# An antibody interface with the glycerol operon regulatory protein

The target is the glycerol operon regulatory protein of *Paenibacillus larvae*, or possibly a single domain of it. Its site combines a helical surface, bearing arginine and aromatic side chains, with a patch of strands and loops. The binder is an antibody Fv. All structures and binding outcomes here are computed, and none has been tested experimentally.

Target sequence: MTKVVDNMLKTLEKSLDLLEHFTEETPSWGVRELAKKMGLSHSIVYRILATYKKRGYLRQNPDTKKYELGLKFWGFGRLVQVG

Starting design: VH: QVQLQQSDAELVKPGASVKISCKASGYTFTIEEMHWAKQKPEQGLEWIGYIDPNNGDTKYNEKFKGKATLTADKSSSTAYMQLNSLTSEDSAVYFCKRQYSPHWGQGTTLTVSS VL: DIQMTQSPASLSVSVGETVTITCRASENINNSVAWYQQKQGKSPQLLVYAASDLEDGVPSRFSGSGSGTQYSLKINSLQSEDFGSYYCQHDYTYLYTFGGGTRLEIK

The two are predicted to dock like this:
């Protein structure tokens, strides 16, 4: 029972941890470099990034193939600031 | 829908060359490398190499250097593999596959027969 | 290059049995292992990625496990549609390598 609940939450935690790697110093990431940084397999990192991209939270530069934060996060920041 | 559509089966004579195509649709062709693999009848999969379709950079399995040449055409979203100096050892099914996405082409059967 | 050693090469089993296929990497690949099923005349189909994560739509009787250099695919309560060939593959580097494959045949 506890193991099943932990598995369901682990993907969400990895997805949230991933976002914290986007900083002023490193605003964009490729799949393999981010996977190395996080100690995760490329396929897990790819699926997280692709999901964020599909939902508009990240965007991908077609020339560099790197991902960066999308404008949805600015909208969330605006709501927090106003409130 | 992501699709990788490969060219039709080929029957060729020893010593000839062949060019197999893999047409991509349903995604931006330049965002992922394209890999190629070989599978002889009743045998396992063998990696050939990849191409970056954005800039044309390639990497080959050493075994296939001089045998295979990978190219890509951004305007038609199509990757190509040319196989030179064909022998019966080149008779196989050849697949294209995206780097990270689990999408494979349907395979192209090459038969080299005298 | 990272070598993938897969065993057994073939297996003759009956419907309802449990099967385990193993794959050993020549170095630590940090769970960067995929398992594919291939039916005759078809392209490979992904079953498991990242050593233990099941692809959407794959029956739960399939499971992957392992870490470091040792990895396994387990099929519980084999069904008739499960016969075919199975391959492990690492994606730890761009230089992909495949295991030699396991042919799973009906007894």
């Amino acid at each position: 029972m506890t193991k099943v609940v932990d598995n369901m939450l682990k993907t969400l935690e990895k997805s949230l941890d991933l976002l914290e790697h986007f900083t002023e110093e490193t605003p964009s990431w490729g799949v393999r470099e981010l996977a190395k940084k996080m100690g995760l397999s490329h396929s897990i990192v790819y699926r997280i990034l692709a999901t964020y991209k599909k939902r508009g939270y990240l965007r991908q530069n077609p020339d560099t193939k790197k991902y960066e934060l999308g404008l949805k996060f600015w909208g969330f920041g605006r709501l927090v600031q106003v409130g | 829908q992501v699709q990788l559509q490969q060219s039709d089966a080929e029957l060729v004579k020893p010593g000839a060359s062949v060019k197999i195509s893999c047409k991509a649709s349903g995604y931006t062709f330049t965002i992922e490398e394209m890999h190629w693999a070989k599978q002889k009848p009743e045998q396992g999969l063998e990696w050939i190499g990849y191409i970056d379709p954005n800039n044309g950079d390639t990497k080959y399995n050493e075994k296939f250097k001089g045998k295979a040449t990978l190219t890509a055409d951004k305007s038609s979203s199509t990757a190509y593999m040319q196989l030179n100096s064909l022998t019966s050892e080149d008779s196989a099914v050849y697949f294209c596959k995206r780097q990270y996405s689990p999408h494979w082409g349907q395979g192209t059967t090459l038969t080299v027969s005298s | 290059d990272i070598q993938m050693t897969q065993s057994p090469a073939s297996l003759s089993v009956s419907v309802g049995e449990t099967v385990t296929i193993t794959c050993r990497a020549s170095e630590n690949i940090n769970n960067s292992v995929a398992w594919y099923q291939q039916k005759q005349g078809k392209s490979p189909q992904l079953l498991v990625y990242a050593a233990s994560d099941l692809e959407d739509g794959v029956p739960s009787r399939f499971s992957g496990s392992g870490s470091g250099t040792q990895y396994s695919l387990k099929i519980n309560s084999l069904q008739s549609e499960d016969f075919g060939s199975y391959y492990c593959q690492h994606d730890y580097t761009y230089l992909y390598t495949f295991g030699g494959g396991t042919r799973l045949e009906i007894k």

Numbering is sequential along each chain; binder residues are marked VH or VL, and unmarked residues belong to the target. In the starting design, CDR-H3 and VL face the helical residues V31, R32, H42, S43, I44, Y46 and R47, while CDR-H1 and CDR-H2 reach Q60, P62, D63 and K65.

## The CDR3 loops around R32

The first variant, VL Y92L in CDR-L3, ranks about level with the starting design and is not kept. Tyrosine and leucine both hydrogen-bond to R32 through the backbone, which probably explains why the side chain matters little.

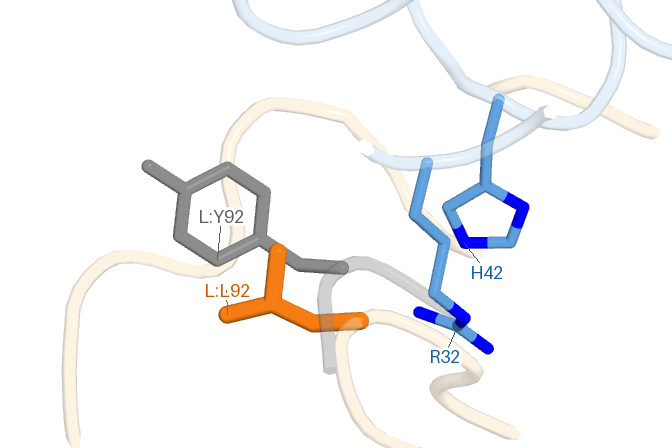
VL Y92L beside target R32 and H42, with the old side chain in gray, the new one in orange and target residues in blue. Only one of the repeated predictions is pictured each time, with dashes for its possible hydrogen bonds; only those that persist from model to model count as bonds in the text.

VH Y100D, in CDR-H3, is expected to reduce affinity greatly. The tyrosine lies against V31, R32 and Y46 and hydrogen-bonds to R32, whereas the variant has no reliably modelled binding arrangement. Aspartate could complement the arginine's charge, but it presumably cannot replace the ring's broad surface.

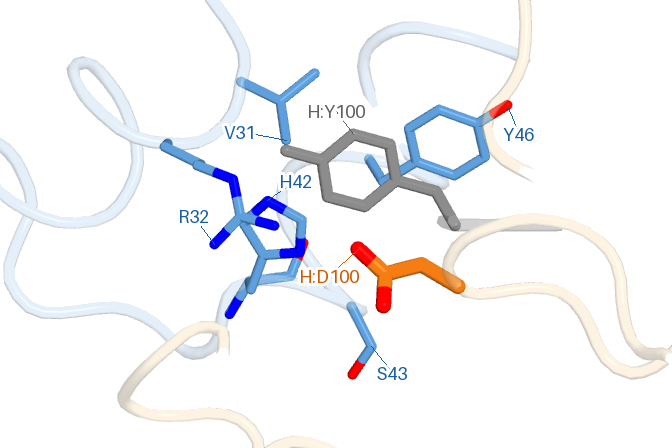
VH Y100D with target V31, R32, H42, S43 and Y46.

The adjacent mutation VH Q99F is a predicted loss. Glutamine only grazes R32, while phenylalanine rests against R32 and H42. Other contacts appear, including a salt bridge from VH E33 to R32, but VH Y100 loses its packing and hydrogen bond with that arginine. The added ring may displace better interactions than it supplies.

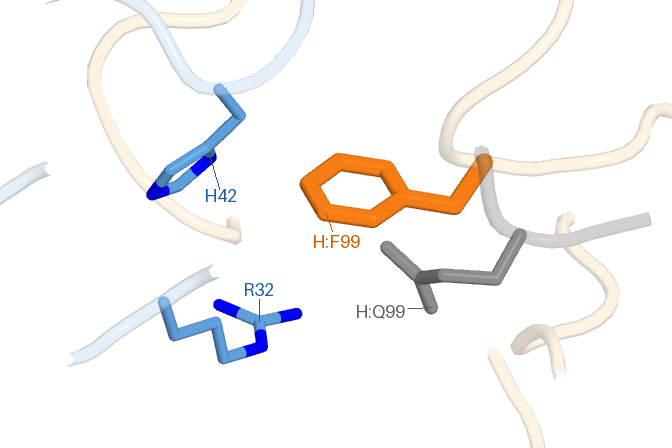
VH Q99F beside target R32 and H42.

## The strand and loop patch and the helical face

Together, VH I31D in CDR-H1 and VH N54E in CDR-H2 rank far lower than the starting design. Originally the isoleucine covers Q60 and P62, and the asparagine hydrogen-bonds to the D63 backbone. The variant cannot be placed with confidence. Lost nonpolar contact and repulsion from D63 are both plausible causes, but the pair does not separate them.

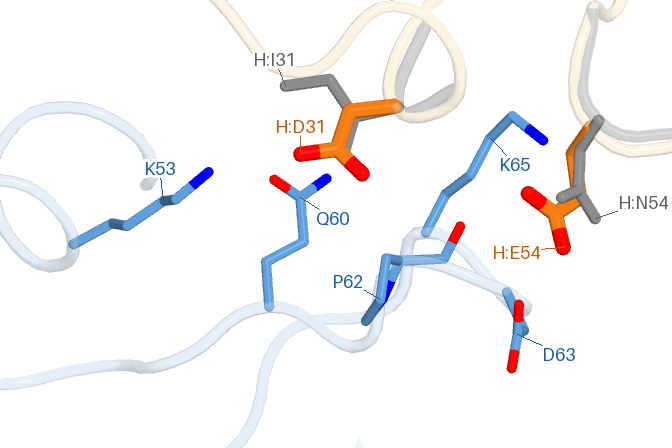
VH I31D and VH N54E laid onto the earlier design's pose, with target K53, Q60, P62, D63 and K65.

Combining VH S101K in CDR-H3 with the framework mutation VL Y49H is expected to hurt severely. The serine had met Y46, and the tyrosine S43 and R47; no dependable complex emerges after the change. A long cation may suit this arginine-bearing surface poorly, or the smaller ring may cover too little of it.

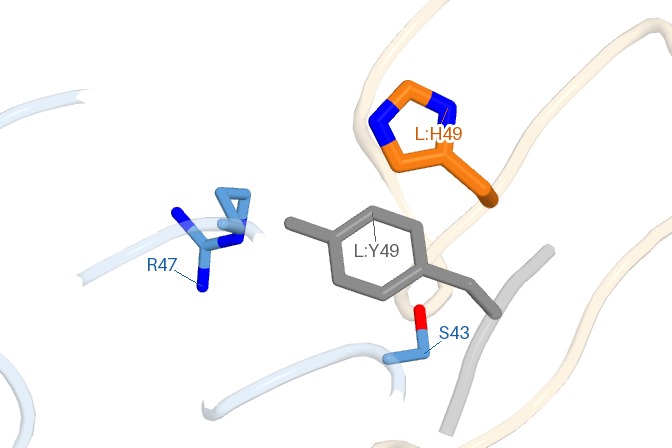
VL Y49H beside target S43 and R47.

VH N54V is expected to enhance affinity and becomes the best design so far. Valine trades the hydrogen bond to the D63 backbone for packing against that residue, and VH T30 loses its backbone hydrogen bond to K65. A compact, branched side chain may fit this loop without the cost of stripping water from an amide.

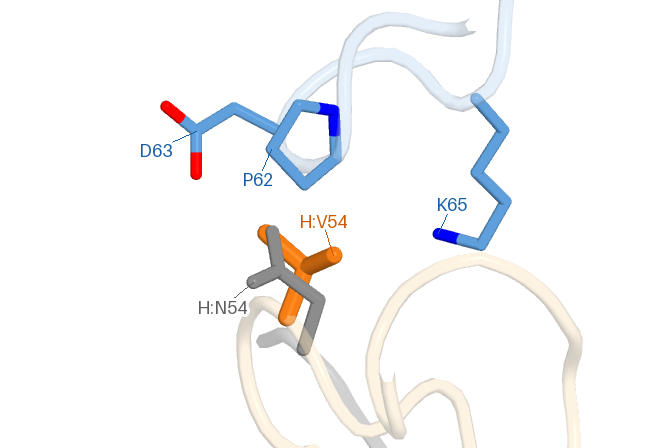
VH N54V with target P62, D63 and K65.

Adding VL S32D in CDR-L1 and VL T93E in CDR-L3 brings a predicted gain, and both are carried forward. Where serine hardly reached S41 and H42, aspartate hydrogen-bonds to both and sits against H42. The glutamate, like the threonine, only skims R32, and VL Y92 loses its backbone bond to that arginine. A carboxylate is a good acceptor for serine and histidine donors, although neither mutation is tested alone.

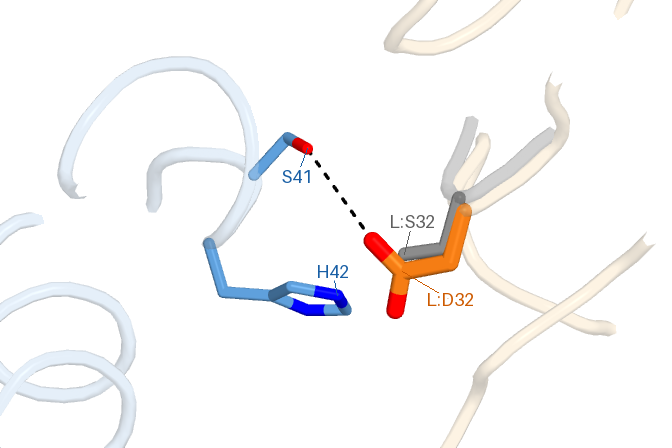
VL S32D beside target S41 and H42.

## VH contacts near Y46 and D63

The pair VH T28V, in CDR-H1, and VH S101M ranks far lower than the best design so far. VH position 28 stays at the fringe of P62. Methionine presses against Y46, which the serine by now scarcely touches, while VH E32 gains packing with Y46 and VH E33 a salt bridge to K65. These added contacts do not explain the result.

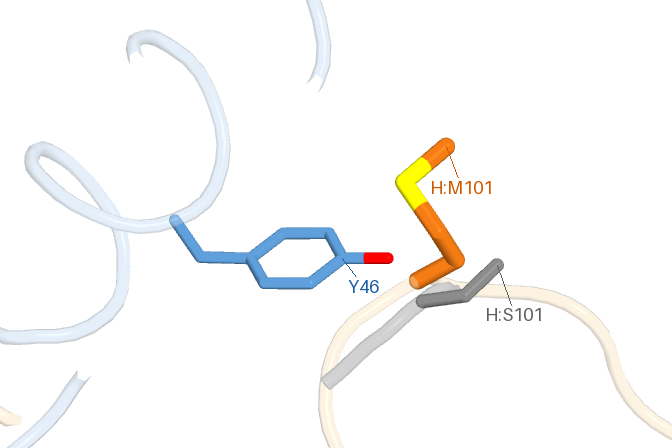
VH S101M beside target Y46.

A large predicted loss follows from VH V54H. Both side chains lie against D63, so the contacts offer no clear cause. The bulkier, more polar imidazole may simply fit this loop less well than valine.

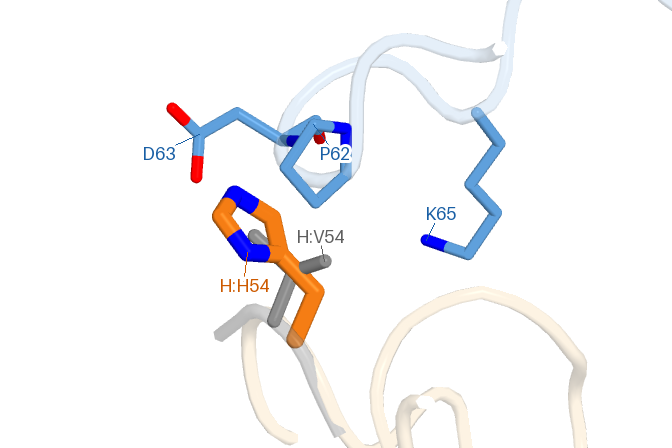
VH V54H with target P62, D63 and K65.

VH S101G is expected to reduce affinity. Neither residue makes much contact with Y46, but VH Y100 stops packing against R32, even as VL D32 gains a hydrogen bond to the H42 backbone. Glycine's flexibility may leave the neighbouring tyrosine less well positioned.

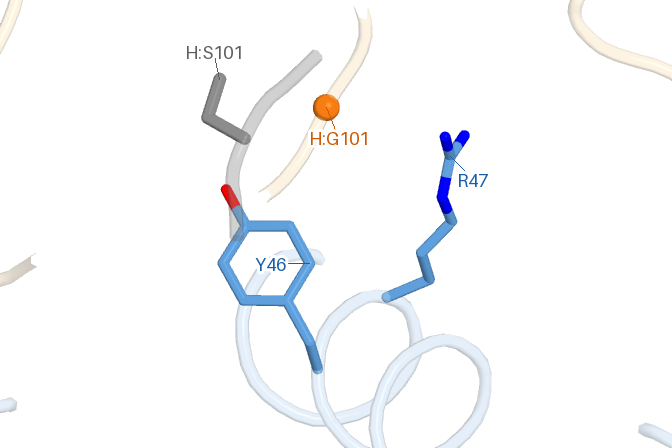
VH S101G beside target Y46 and R47.

## The surroundings of R32 and R47

VH Q99E with VL Y92H is expected to help, and this variant becomes the best design so far. Glutamate turns a glancing contact with R32 into a salt bridge, while VL position 92 remains marginal to that arginine. Elsewhere, VL Y96 gains a hydrogen bond to R32, the VH I31 backbone bonds to Q60, and VH V54 reaches K65; VL D32 loses its bond to S41. Charge pairing could explain why glutamate fares better than phenylalanine did, though the histidine's share is unknown.

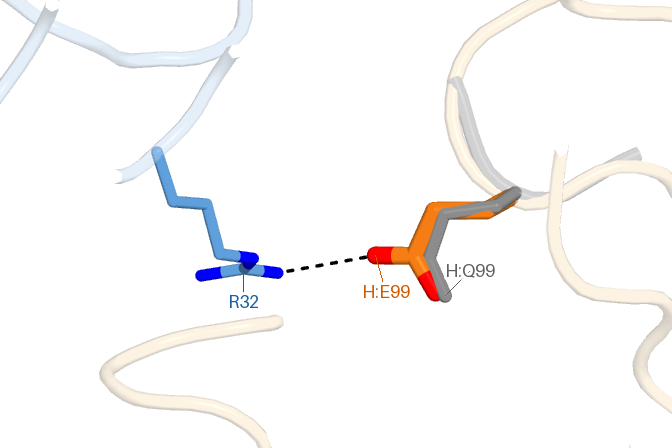
VH Q99E beside target R32.

Introducing VL Y49K together with VL Y96K in CDR-L3 gives a large predicted loss. VL K49 barely reaches R47, where tyrosine had covered both S43 and R47. VL K96 replaces a hydrogen bond to R32 with a nearby positive charge. VH Y100 also loses its hold on R32, and VH E32 its bond to Y46. Repulsion and lost aromatic packing probably both contribute.

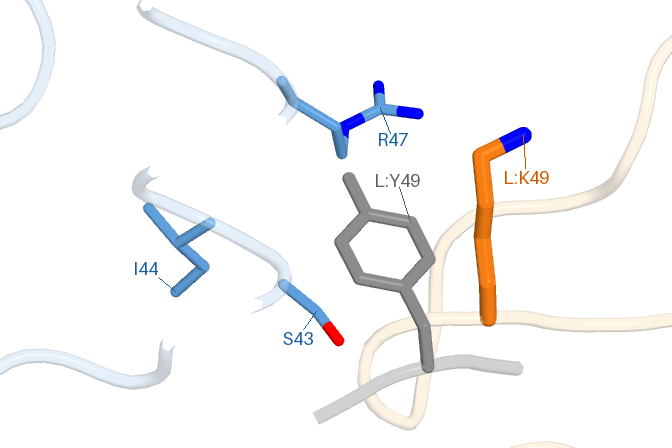
VL Y49K with target S43, I44 and R47.

On its own, VH S101M ranks lower. Methionine again makes fuller contact with Y46 than serine does, but VH Y100 no longer rests against R32. Glycine had the same side effect, suggesting that serine serves mainly to maintain the shape of CDR-H3.

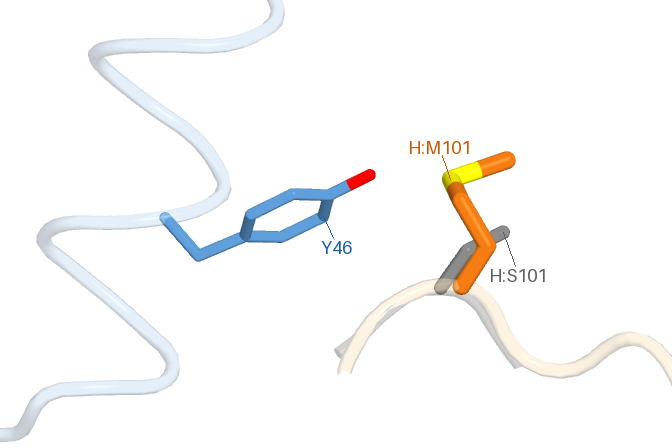
VH S101M next to target Y46.

## CDR-H1, CDR-H2 and the interface tyrosines

VH T30W in CDR-H1, paired with VL Y49Q, is expected to reduce affinity sharply. Tryptophan exchanges threonine's hydrogen bond to the P62 backbone for packing across Q60, P62 and K65, while glutamine keeps contact with S43 but not R47. The salt bridge to R47 passes from VL E55 to VL D53, and hydrogen bonds from VH I31 to Q60 and VH Y100 to R32 disappear. Despite some new polar contacts, either mutation could be unsettling the wider interface.

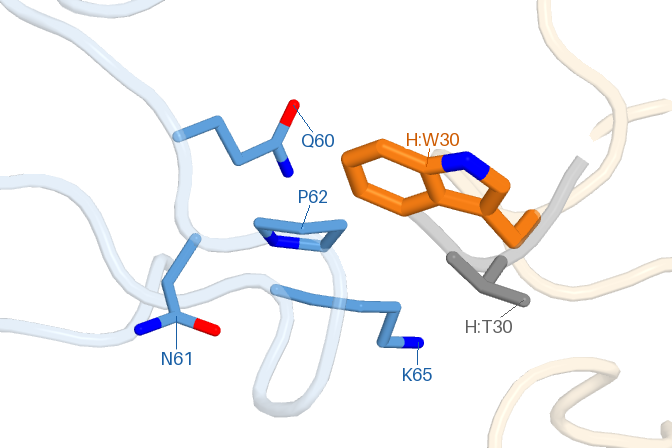
VH T30W with target Q60, N61, P62 and K65.

The variant carrying VH V54K and VH Y100P ranks far lower. Valine had met D63 and K65, and tyrosine had spanned V31, R32, H42 and Y46; the new complex is too uncertain to assign contacts. Proline removes the aromatic ring and constrains the backbone, which could account for the result, but the lysine may also contribute.

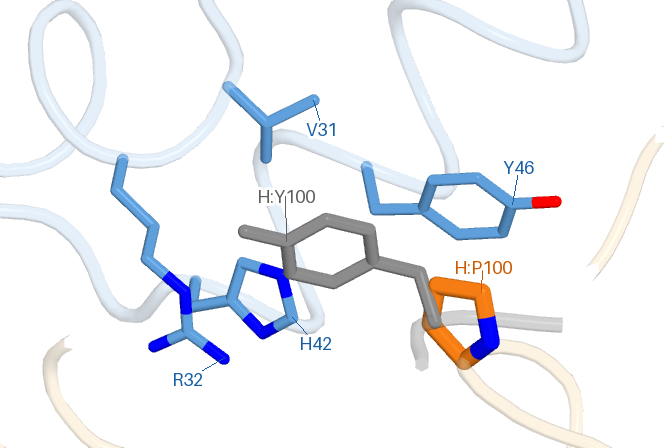
VH Y100P with target V31, R32, H42 and Y46.

VH Y100V with VL D53L, in CDR-L2, is expected to hurt greatly. Leucine settles against I44, which aspartate only brushed, but valine retains just Y46 among the tyrosine's partners, and VH E32 loses its hydrogen bond to Y46. Although the mutations are not separated, the result agrees with the other replacements of VH Y100 in suggesting a need for its large ring.

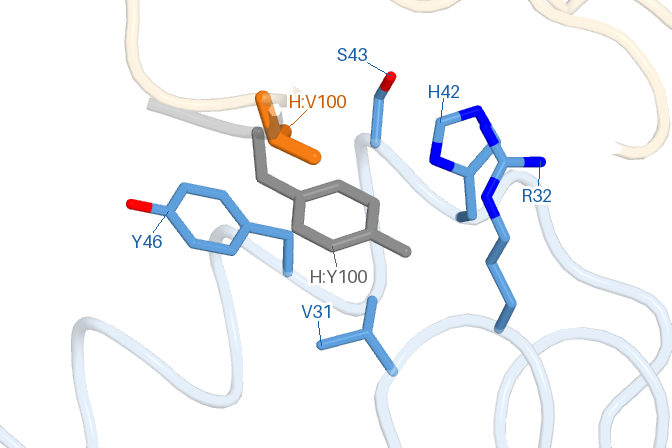
VH Y100V with target V31, R32, H42, S43 and Y46.

VH T28V alone leaves predicted affinity essentially unchanged and is not adopted. Threonine and valine are similar in shape, and both only graze P62. This points to methionine as the main liability in the earlier pairing with VH S101M, although that loss was larger than methionine's alone and arose in a different background.

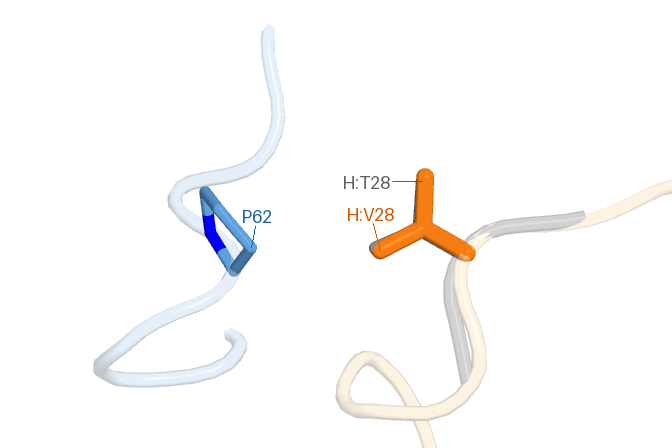
VH T28V beside target P62.

## What the target asks of a binder

The best design overall carries VH N54V, VH Q99E, VL S32D, VL Y92H and VL T93E. It ranks far higher than the starting design, and its interface is predicted with confidence.

Final design: VH: QVQLQQSDAELVKPGASVKISCKASGYTFTIEEMHWAKQKPEQGLEWIGYIDPVNGDTKYNEKFKGKATLTADKSSSTAYMQLNSLTSEDSAVYFCKREYSPHWGQGTTLTVSS VL: DIQMTQSPASLSVSVGETVTITCRASENINNDVAWYQQKQGKSPQLLVYAASDLEDGVPSRFSGSGSGTQYSLKINSLQSEDFGSYYCQHDHEYLYTFGGGTRLEIK

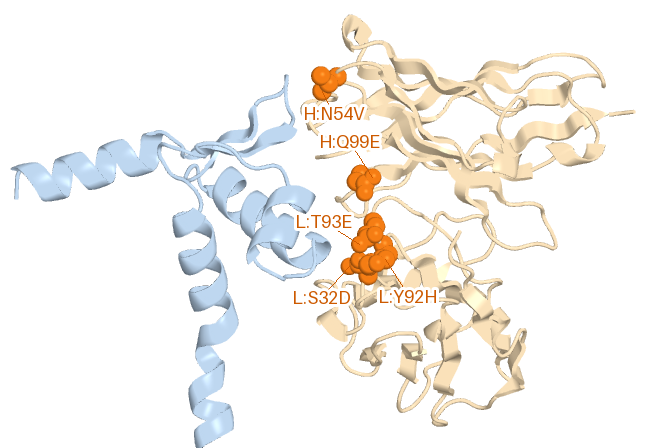
The final complex, with the target in pale blue, the binder in pale orange and side chains that differ from the start as orange spheres.

The predictions favor a binder organized around R32 and H42. Tyrosine at VH 100 spans these residues along with V31 and Y46, while VL D91, VL Y94 and VL Y96 help surround the arginine. Carboxylates at VH 99 and VL 32 appear to suit R32 and H42 respectively, though each arrived with a second mutation. Along the helix, the preferred design keeps VH E32 bonded to Y46, with aromatic VL Y49 and acidic VL E55 meeting R47. On the strand and loop patch, it uses compact, nonpolar valine at VH 54 and retains VH T30, VH I31 and the salt bridge from VH D52 to K65.

The predictions weigh against replacing VH Y100 or VH S101, and against rings at VH 54 or VH 99. Paired mutations also argue against replacing VL Y49 or placing lysine near the target's arginines. VH 28 and VL 92 tolerate the changes tried. Extra contact alone does not ensure a predicted gain, particularly when it draws VH Y100 away from R32.